The binder covers a stretch of β-strands on a DUF3224 domain-containing protein from Actinomycetes, along with nearby loops and short helical turns. This surface mixes nonpolar and aromatic side chains with polar and charged ones. All structures and binding effects described here come from computation, not measurement.

Target sequence: MTDVMASGRFDIDIAPADALLAGTGRFDFTKRWTGGIEGTSAGVMLSAGDPASGTAGYVAIEVFEGSIDGRTGTIAFQQLGSMADGAEALRYEVIPGSGTGDLTTVTGELVLDAAHGDHTVMVRLRLT

Starting binder sequence: MRIEVEFDDIQTVKDFLFILYMETGGRVDGLVRLRNPSPEDRRALRRAVRVFRRLARRAGARRFRIRYEFTDSD

The predicted pose of the binder on its target:
């Protein structure tokens, strides 16, 4: 079975919001997606650490509404981002079981391709 | 991508720059405003922007162009 790839681009709006926990930050965001991922998403990020010294992290949850490779519905994504000593890592993936409509079988990861100046994201689809 | 955001405290600005870097891979133009900064806050913002510009350049991004302004109440 071959994974199905979809790509898209997004613009993001991020705004600070009142922190939920002492010592952490909170940001609310929206994204507008175009391409093979088409629609909108909204979510929340929670952050901690000292990013200017190269050590920090955040988690995010995001709900997308629209279509992925022509499959229409809603689905949630999660992020775990970190930086340690200036080295960054990011997991950006579909939350299993979160899809509705034609997105119920979508799984996989989102990969940001920043090297080409676009916020290109690829999603791997698994059909069962 | 273009952004323009205003903040009340330096830690939130630093967190914002980190998240923006992670989400965009350093491909962003924008303006960050910080209200009523202390002298230490001014230095911290300048330093934070330099740190993320350097990280973006190392990662191959050439368009991490975040400008910053300070706004004071009279």
């Amino acid at each position: 079975m071959t994974d199905v790839m979809a790509s898209g681009r997004f613009d993001i709006d991020i705004a600070p919001a009142d922190a939920l926990l002492a010592g952490t930050g909170r940001f609310d965001f929206t994204k507008r997606w175009t391409g093979g991922i088409e629609g909108t998403s909204a979510g929340v990020m929670l952050s901690a650490g000292d990013p200017a010294s190269g050590t920090a992290g955040y988690v995010a949850i995001e709900v997308f509404e629209g279509s992925i490779d022509g499959r229409t519905g809603t689905i949630a994504f999660q992020q775990l981002g970190s930086m340690a000593d200036g080295a960054e890592a990011l997991r950006y993936e579909v939350i299993p079981g979160s899809g509705t409509g034609d997105l119920t079988t979508v799984t996989g990861e989102l990969v940001l391709d920043a090297a080409h100046g676009d916020h290109t994201v690829m999603v791997r689809l698994r059909l069962t | 991508m273009r952004i323009e955001v205003e903040f009340d405290d330096i830690q939130t600005v630093k967190d914002f720059l980190f998240i923006l870097y992670m989400e965009t891979g350093g491909r962003v133009d924008g303006l960050v405003r910080l209200r009523n900064p202390s002298p230490e806050d001014r230095r911290a913002l300048r330093r934070a922007v330099r740190v993320f510009r350097r990280l973006a350049r190392r990662a191959g991004a050439r368009r991490f162009r975040i400008r910053y302004e300070f706004t004071d109440s009279d």

The binder is a 74-residue miniprotein that lays its first helix across the target's strands, with its second helix touching one edge of the site. Each candidate is compared with the baseline, the best design up to that point.

## Candidate 1: position 18

How is p.Phe18Val predicted to alter the interaction between binder and target?

Result: The modelled interaction is diminished. In the binder's first helix, Phe18 rests against target Pro51, Ala56, Gly57, Tyr58 and Met83. Valine keeps only Pro51 and Tyr58, and binder Tyr21 also loses target Met83. New contacts elsewhere do not compensate, probably because a short side chain cannot cover the patch that the ring spans. The starting design remains the baseline.

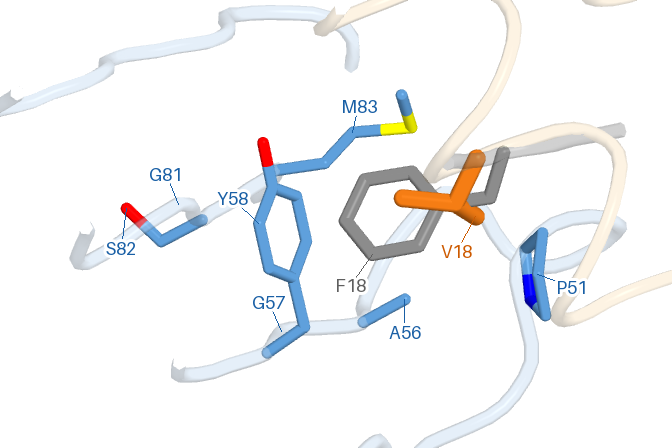
The p.Phe18Val site near target Pro51, Tyr58 and Met83, with the old side chain gray, the new one orange and target residues blue. In every panel, a dashed line is a polar contact in that particular model; the text goes by what most predictions agree on, which may be fewer bonds.

## Candidate 2: positions 23 and 55

If a variant with p.Glu23Arg and p.Leu55Ile were built, would it be expected to bind better than the baseline?

Result: Probably not; it is predicted to fall short. Binder Glu23, in the first helix, forms a salt bridge with target Lys31 and hydrogen bonds with Tyr58 and Gln79. Binder Leu55, in the second, lies against target Met83 and Gly86. The variant cannot be placed reliably on the target. Arginine would bring a positive charge up to Lys31, a plausible cause, but the isoleucine may share the blame. Neither is kept.

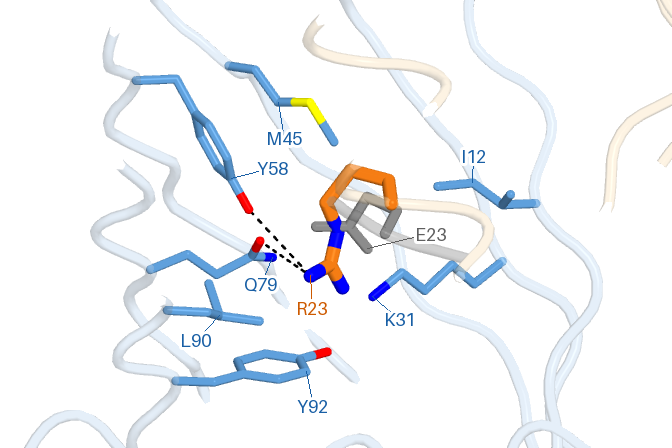
The p.Glu23Arg site, with target Lys31, Tyr58 and Gln79.

## Candidate 3: positions 16 and 29

Do p.Phe16Val and p.Asp29Glu hurt predicted binding?

Result: No, together they help. Binder Phe16, in the first helix, touches target Ile14 and Phe27, whereas valine touches only Phe27. Binder Ile19 now reaches target Ile14 but loses Tyr58, amid other shifts. Position 29, in the binder's second strand, has no lasting target contact with either residue. The smaller valine may let the helix settle differently, though neither mutation is tested alone. Both enter the baseline.

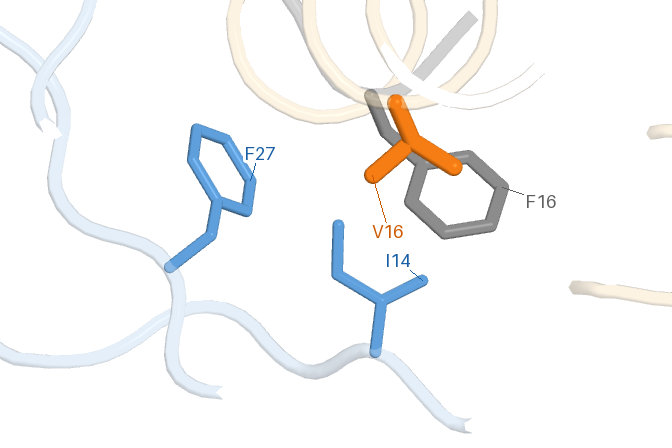
The p.Phe16Val site, with target Ile14 and Phe27.

## Candidate 4: positions 18 and 23

Would one anticipate a variant with p.Phe18Asn and p.Glu23Phe to bind less well than the baseline?

Result: Yes, much weaker binding is predicted. The model finds no dependable bound arrangement. Binder position 18 trades its broad aromatic surface for a small polar amide, while position 23 gets a ring that cannot hydrogen bond with target Lys31 or Gln79. Either mismatch could be responsible, and both mutations are dropped.

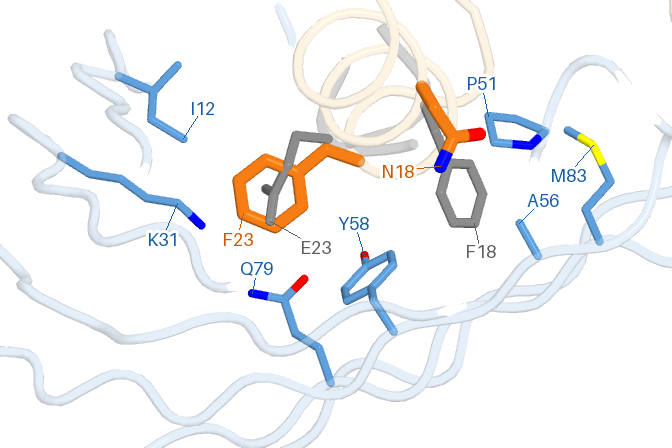
The p.Phe18Asn and p.Glu23Phe sites, with target Lys31, Pro51, Tyr58, Gln79 and Met83.

## Candidate 5: positions 14 and 44

Should p.Lys14Trp with p.Ala44Phe be considered a gain-of-binding variant?

Result: No, it is computed to lose binding. Binder Lys14, in the first helix, pairs with target Asp50 and touches Pro51. Tryptophan gives up the salt bridge and spreads over target Pro51, Gly54, Ala56 and Met83. In the second helix, binder Ala44 grazes target Ala52, but phenylalanine makes no stable contact. Binder Phe18 and Phe52 both lose target Pro51, and binder Ala48 loses target Ala52, suggesting that added bulk disturbs this edge. The baseline stands.

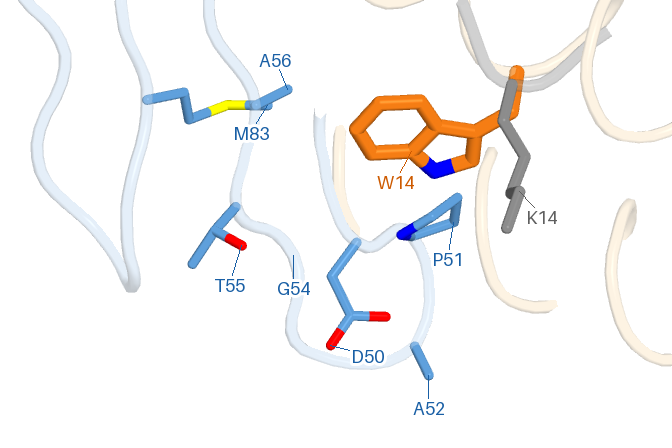
The p.Lys14Trp site, with target Asp50, Pro51, Ala56 and Met83.

## Candidate 6: positions 18 and 51

Do p.Phe18Glu and p.Val51Leu improve or worsen predicted binding?

Result: They worsen it. Binder Glu18 retains target Pro51 and Met83 and hydrogen bonds to the Gly57 backbone, but loses the ring's packing with Ala56, Tyr58 and Ser82. Binder position 51, in the second helix, touches target Ala52 with either residue. Putting a charge on a largely nonpolar patch seems the likelier cause, although the pairing leaves this open. Neither is kept.

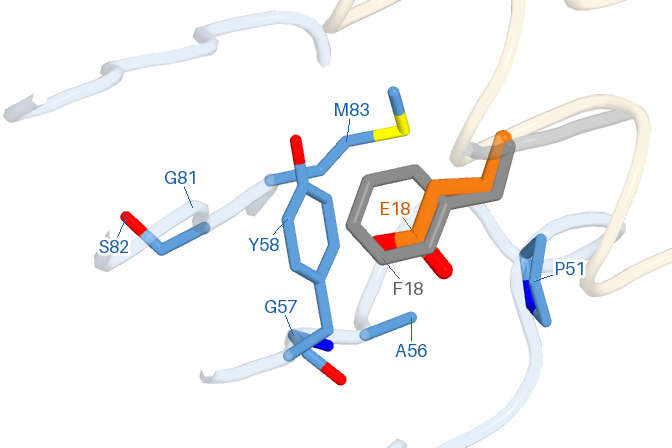
The p.Phe18Glu site, with target Pro51, Gly57, Tyr58 and Met83.

## Candidate 7: position 52

What does p.Phe52Ser do to the modelled interaction?

Result: The predicted interaction is greatly diminished. From the second helix, binder Phe52 leans on target Pro51 and Met83, which binder Phe18 also touches. With serine, no convincing complex emerges. The ring probably completes a hydrophobic cluster, and may also brace the binder's helices against each other. Phenylalanine stays.

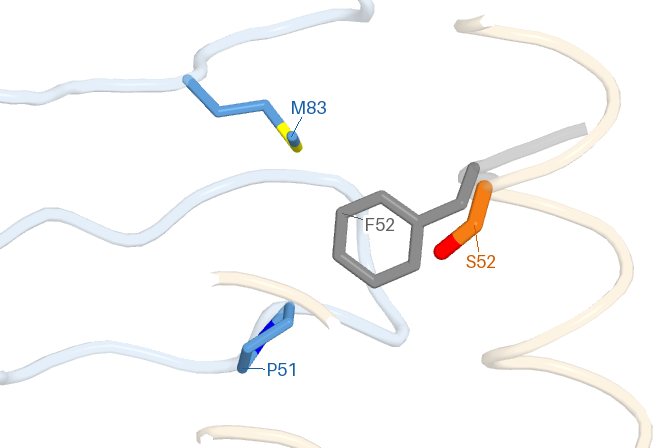
The p.Phe52Ser site, with target Pro51 and Met83.

## Candidate 8: position 44

If the p.Ala44Ile variant were built, would it be expected to outdo the baseline at binding?

Result: Probably not; they are predicted to be about even. Alanine and isoleucine at this binder position both merely brush target Ala52, so the extra hydrophobic surface apparently finds little to cover. The baseline keeps alanine.

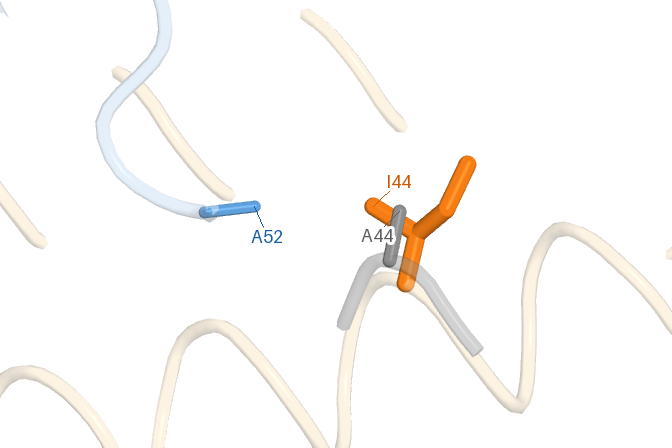
The p.Ala44Ile site, with target Ala52.

## Candidate 9: position 20

Does p.Leu20Tyr hurt predicted binding?

Result: No, it helps. Binder Leu20, in the first helix, hardly reaches target Ile12 and Ile14. Tyrosine packs against both and hydrogen bonds to the Ile12 backbone, while binder Met1 regains contact with target Asp11. A ring tipped with a hydroxyl seems well suited to a strand offering both nonpolar side chains and accessible backbone. Tyr20 joins the baseline.

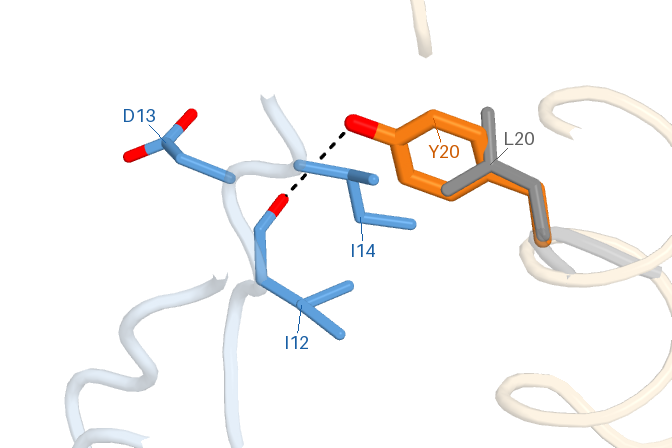
The p.Leu20Tyr site, with target Ile12, Asp13 and Ile14.

## Candidate 10: positions 19 and 23

Would one anticipate weaker binding from a variant with p.Ile19Leu and p.Glu23Gln?

Result: No; better binding is predicted. In the first helix, binder Leu19 keeps isoleucine's contacts with target Ile14, Phe27 and Met45 and adds Tyr58. Binder Gln23 replaces the salt bridge to target Lys31 with a hydrogen bond, keeps the bond to Gln79 and gains one to Tyr58. Meanwhile, binder Phe18 loses target Ser82, and binder Tyr20 loses its bond to the target's Ile12 backbone, bonding to that of Ile14 in the new baseline. A neutral amide may suit this partly nonpolar setting, but the credit cannot be divided. Both mutations are carried forward.

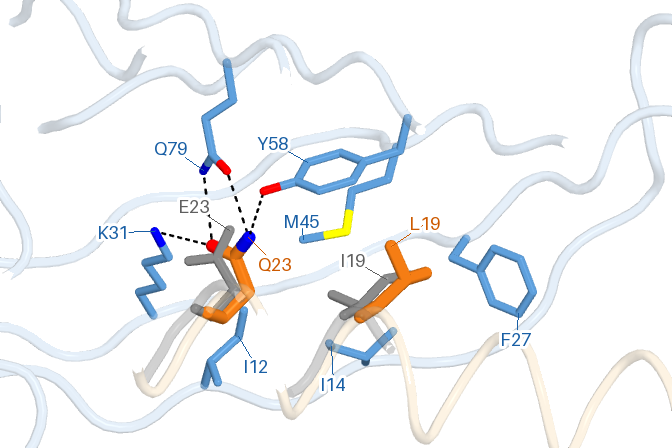
The p.Ile19Leu and p.Glu23Gln sites, with target Phe27, Lys31, Met45, Tyr58 and Gln79.

## Candidate 11: position 40

Should p.Glu40Ala be considered a gain-of-binding variant?

Result: No, the predicted effect is about neutral. Position 40, in the binder's second helix, has no persistent target contact before or after. A new contact between binder Arg27 and target Gly117 brings no evident benefit. Glutamate is retained.

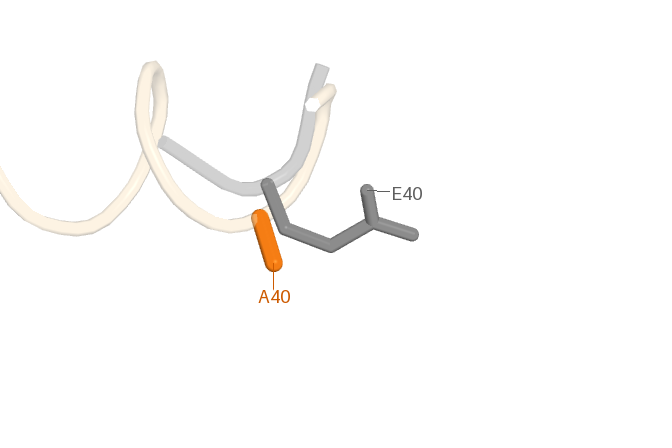
The p.Glu40Ala site, with no target residue close enough to be drawn.

## Candidate 12: position 20

Does p.Tyr20Leu improve or worsen predicted binding?

Result: It worsens it. Binder Leu20 touches target Ile14, but lacks tyrosine's packing with Ile12 and its backbone hydrogen bond. Neighbouring binder Leu19 also loses target Ile14. This reversal suggests that tyrosine still matters after the changes at binder positions 19 and 23, and it stays.

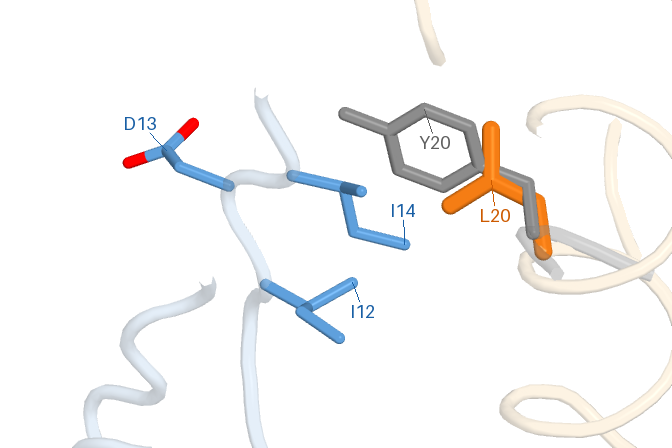
The p.Tyr20Leu site, with target Ile12, Asp13 and Ile14.

## Candidate 13: position 12

How is p.Thr12Glu predicted to alter the interaction?

Result: The modelled interaction is diminished. Near the start of the binder's first helix, threonine and glutamate both sit against target Pro16, so the contacts do not explain the loss. A charge may be unwelcome beside the nonpolar proline ring. Threonine remains.

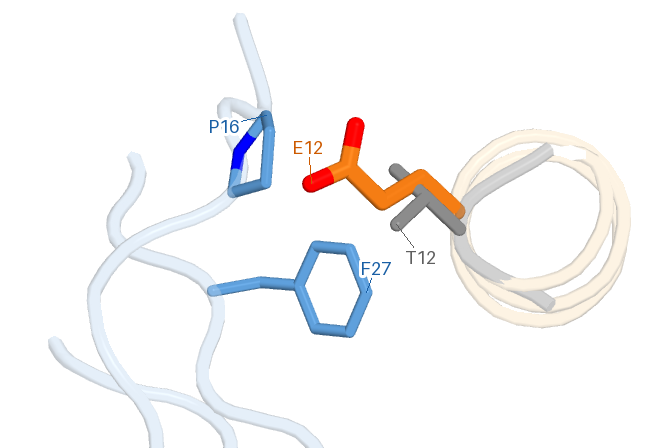
The p.Thr12Glu site, with target Pro16 and Phe27.

## Candidate 14: positions 20 and 58

If a variant with p.Tyr20Trp and p.Arg58Asn were built, would it be expected to beat the baseline?

Result: Probably not; its predicted binding falls short. Binder Trp20 lies against target Asp13 and Ile14, losing Ile12 and the backbone hydrogen bond, and binder Leu19 again loses target Ile14. In the second helix, binder Asn58 hydrogen bonds to the backbone of target Gly86, where arginine had packed. The larger ring may fit the strand poorly, though its effect is not isolated. The baseline is unchanged.

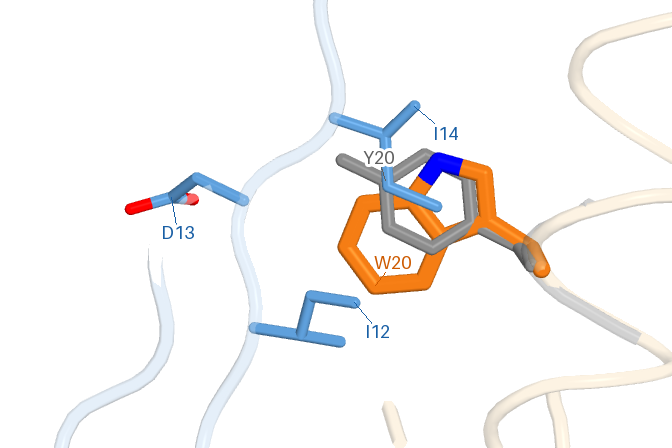
The p.Tyr20Trp site, with target Ile12, Asp13 and Ile14.

## Candidate 15: position 20

Does p.Tyr20Lys hurt predicted binding?

Result: Yes, it hurts severely. Binder Lys20 touches target Ile14 and hydrogen bonds to the Ile12 backbone, but no longer packs against Ile12. A backbone bond alone therefore appears insufficient, and a flexible, charged chain is probably a poor cover for these isoleucines. Tyrosine is kept.

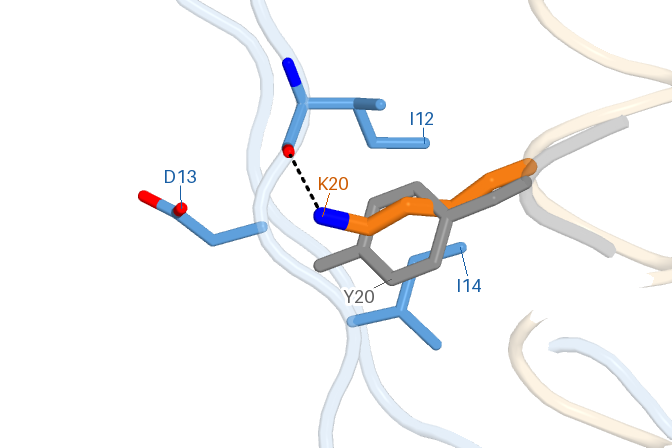
The p.Tyr20Lys site, with target Ile12, Asp13 and Ile14.

## Candidate 16: positions 1 and 12

Would one anticipate a variant with p.Met1His and p.Thr12Glu to bind less well than the baseline?

Result: Yes, far weaker binding is predicted. In the binder's first strand, histidine preserves methionine's contacts with target Asp11 and Ile12 and adds a hydrogen bond to the Ile12 backbone. Binder Glu12 still touches target Pro16. Farther away, binder Lys14 loses target Pro51 and binder Leu55 loses target Ala87. The drop exceeds that for p.Thr12Glu alone, suggesting that histidine adds a cost its own contacts do not explain. Neither is kept.

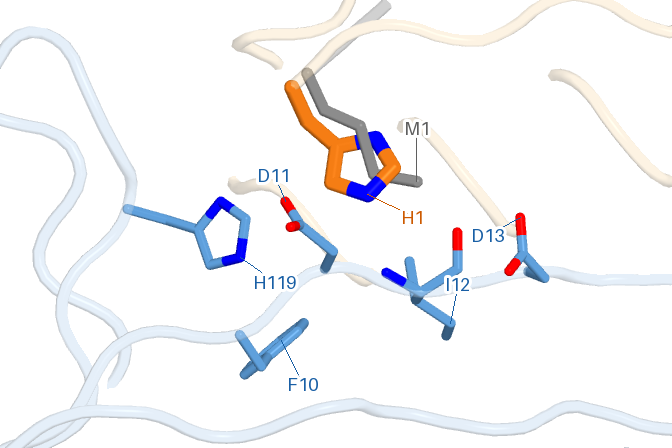
The p.Met1His site, with target Asp11, Ile12 and His119.

## What the predictions favor

The best design is candidate 10, which carries p.Phe16Val, p.Ile19Leu, p.Leu20Tyr, p.Glu23Gln and p.Asp29Glu. Its interface is modelled with confidence, and it is predicted to bind far better than the starting design.

Final binder sequence: MRIEVEFDDIQTVKDVLFLYYMQTGGRVEGLVRLRNPSPEDRRALRRAVRVFRRLARRAGARRFRIRYEFTDSD

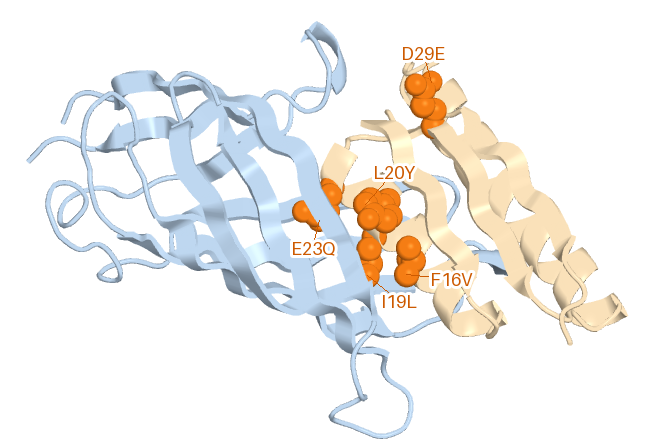
The whole final complex, with the target pale blue, the binder pale orange and the side chains that differ from the start shown as orange spheres.

The predictions favor phenylalanine at binder positions 18 and 52, covering the target patch around Pro51 and Met83. At binder position 20 they favor tyrosine, which packs against target Ile12 and Ile14 while bonding to the backbone. Binder Leu19 over target Phe27 and Met45, together with binder Gln23 bonding to target Lys31, Tyr58 and Gln79, is favored as a pair. Binder Val16 is likewise supported only together with Glu29. Binder Lys14 retains its salt bridge to target Asp50, while binder positions 40 and 44 tolerate the single mutations tried.

The models argue against small or polar replacements for binder Phe18 and Phe52, against leucine or lysine at position 20, and against glutamate at position 12. Arginine or phenylalanine at 23, tryptophan at 14 or 20, and histidine at 1 also look unfavorable, though each appears only alongside another mutation. Overall, the predictions favor well-fitted nonpolar packing with polar groups placed beside suitable partners, and an added hydrogen bond does not by itself ensure better predicted binding.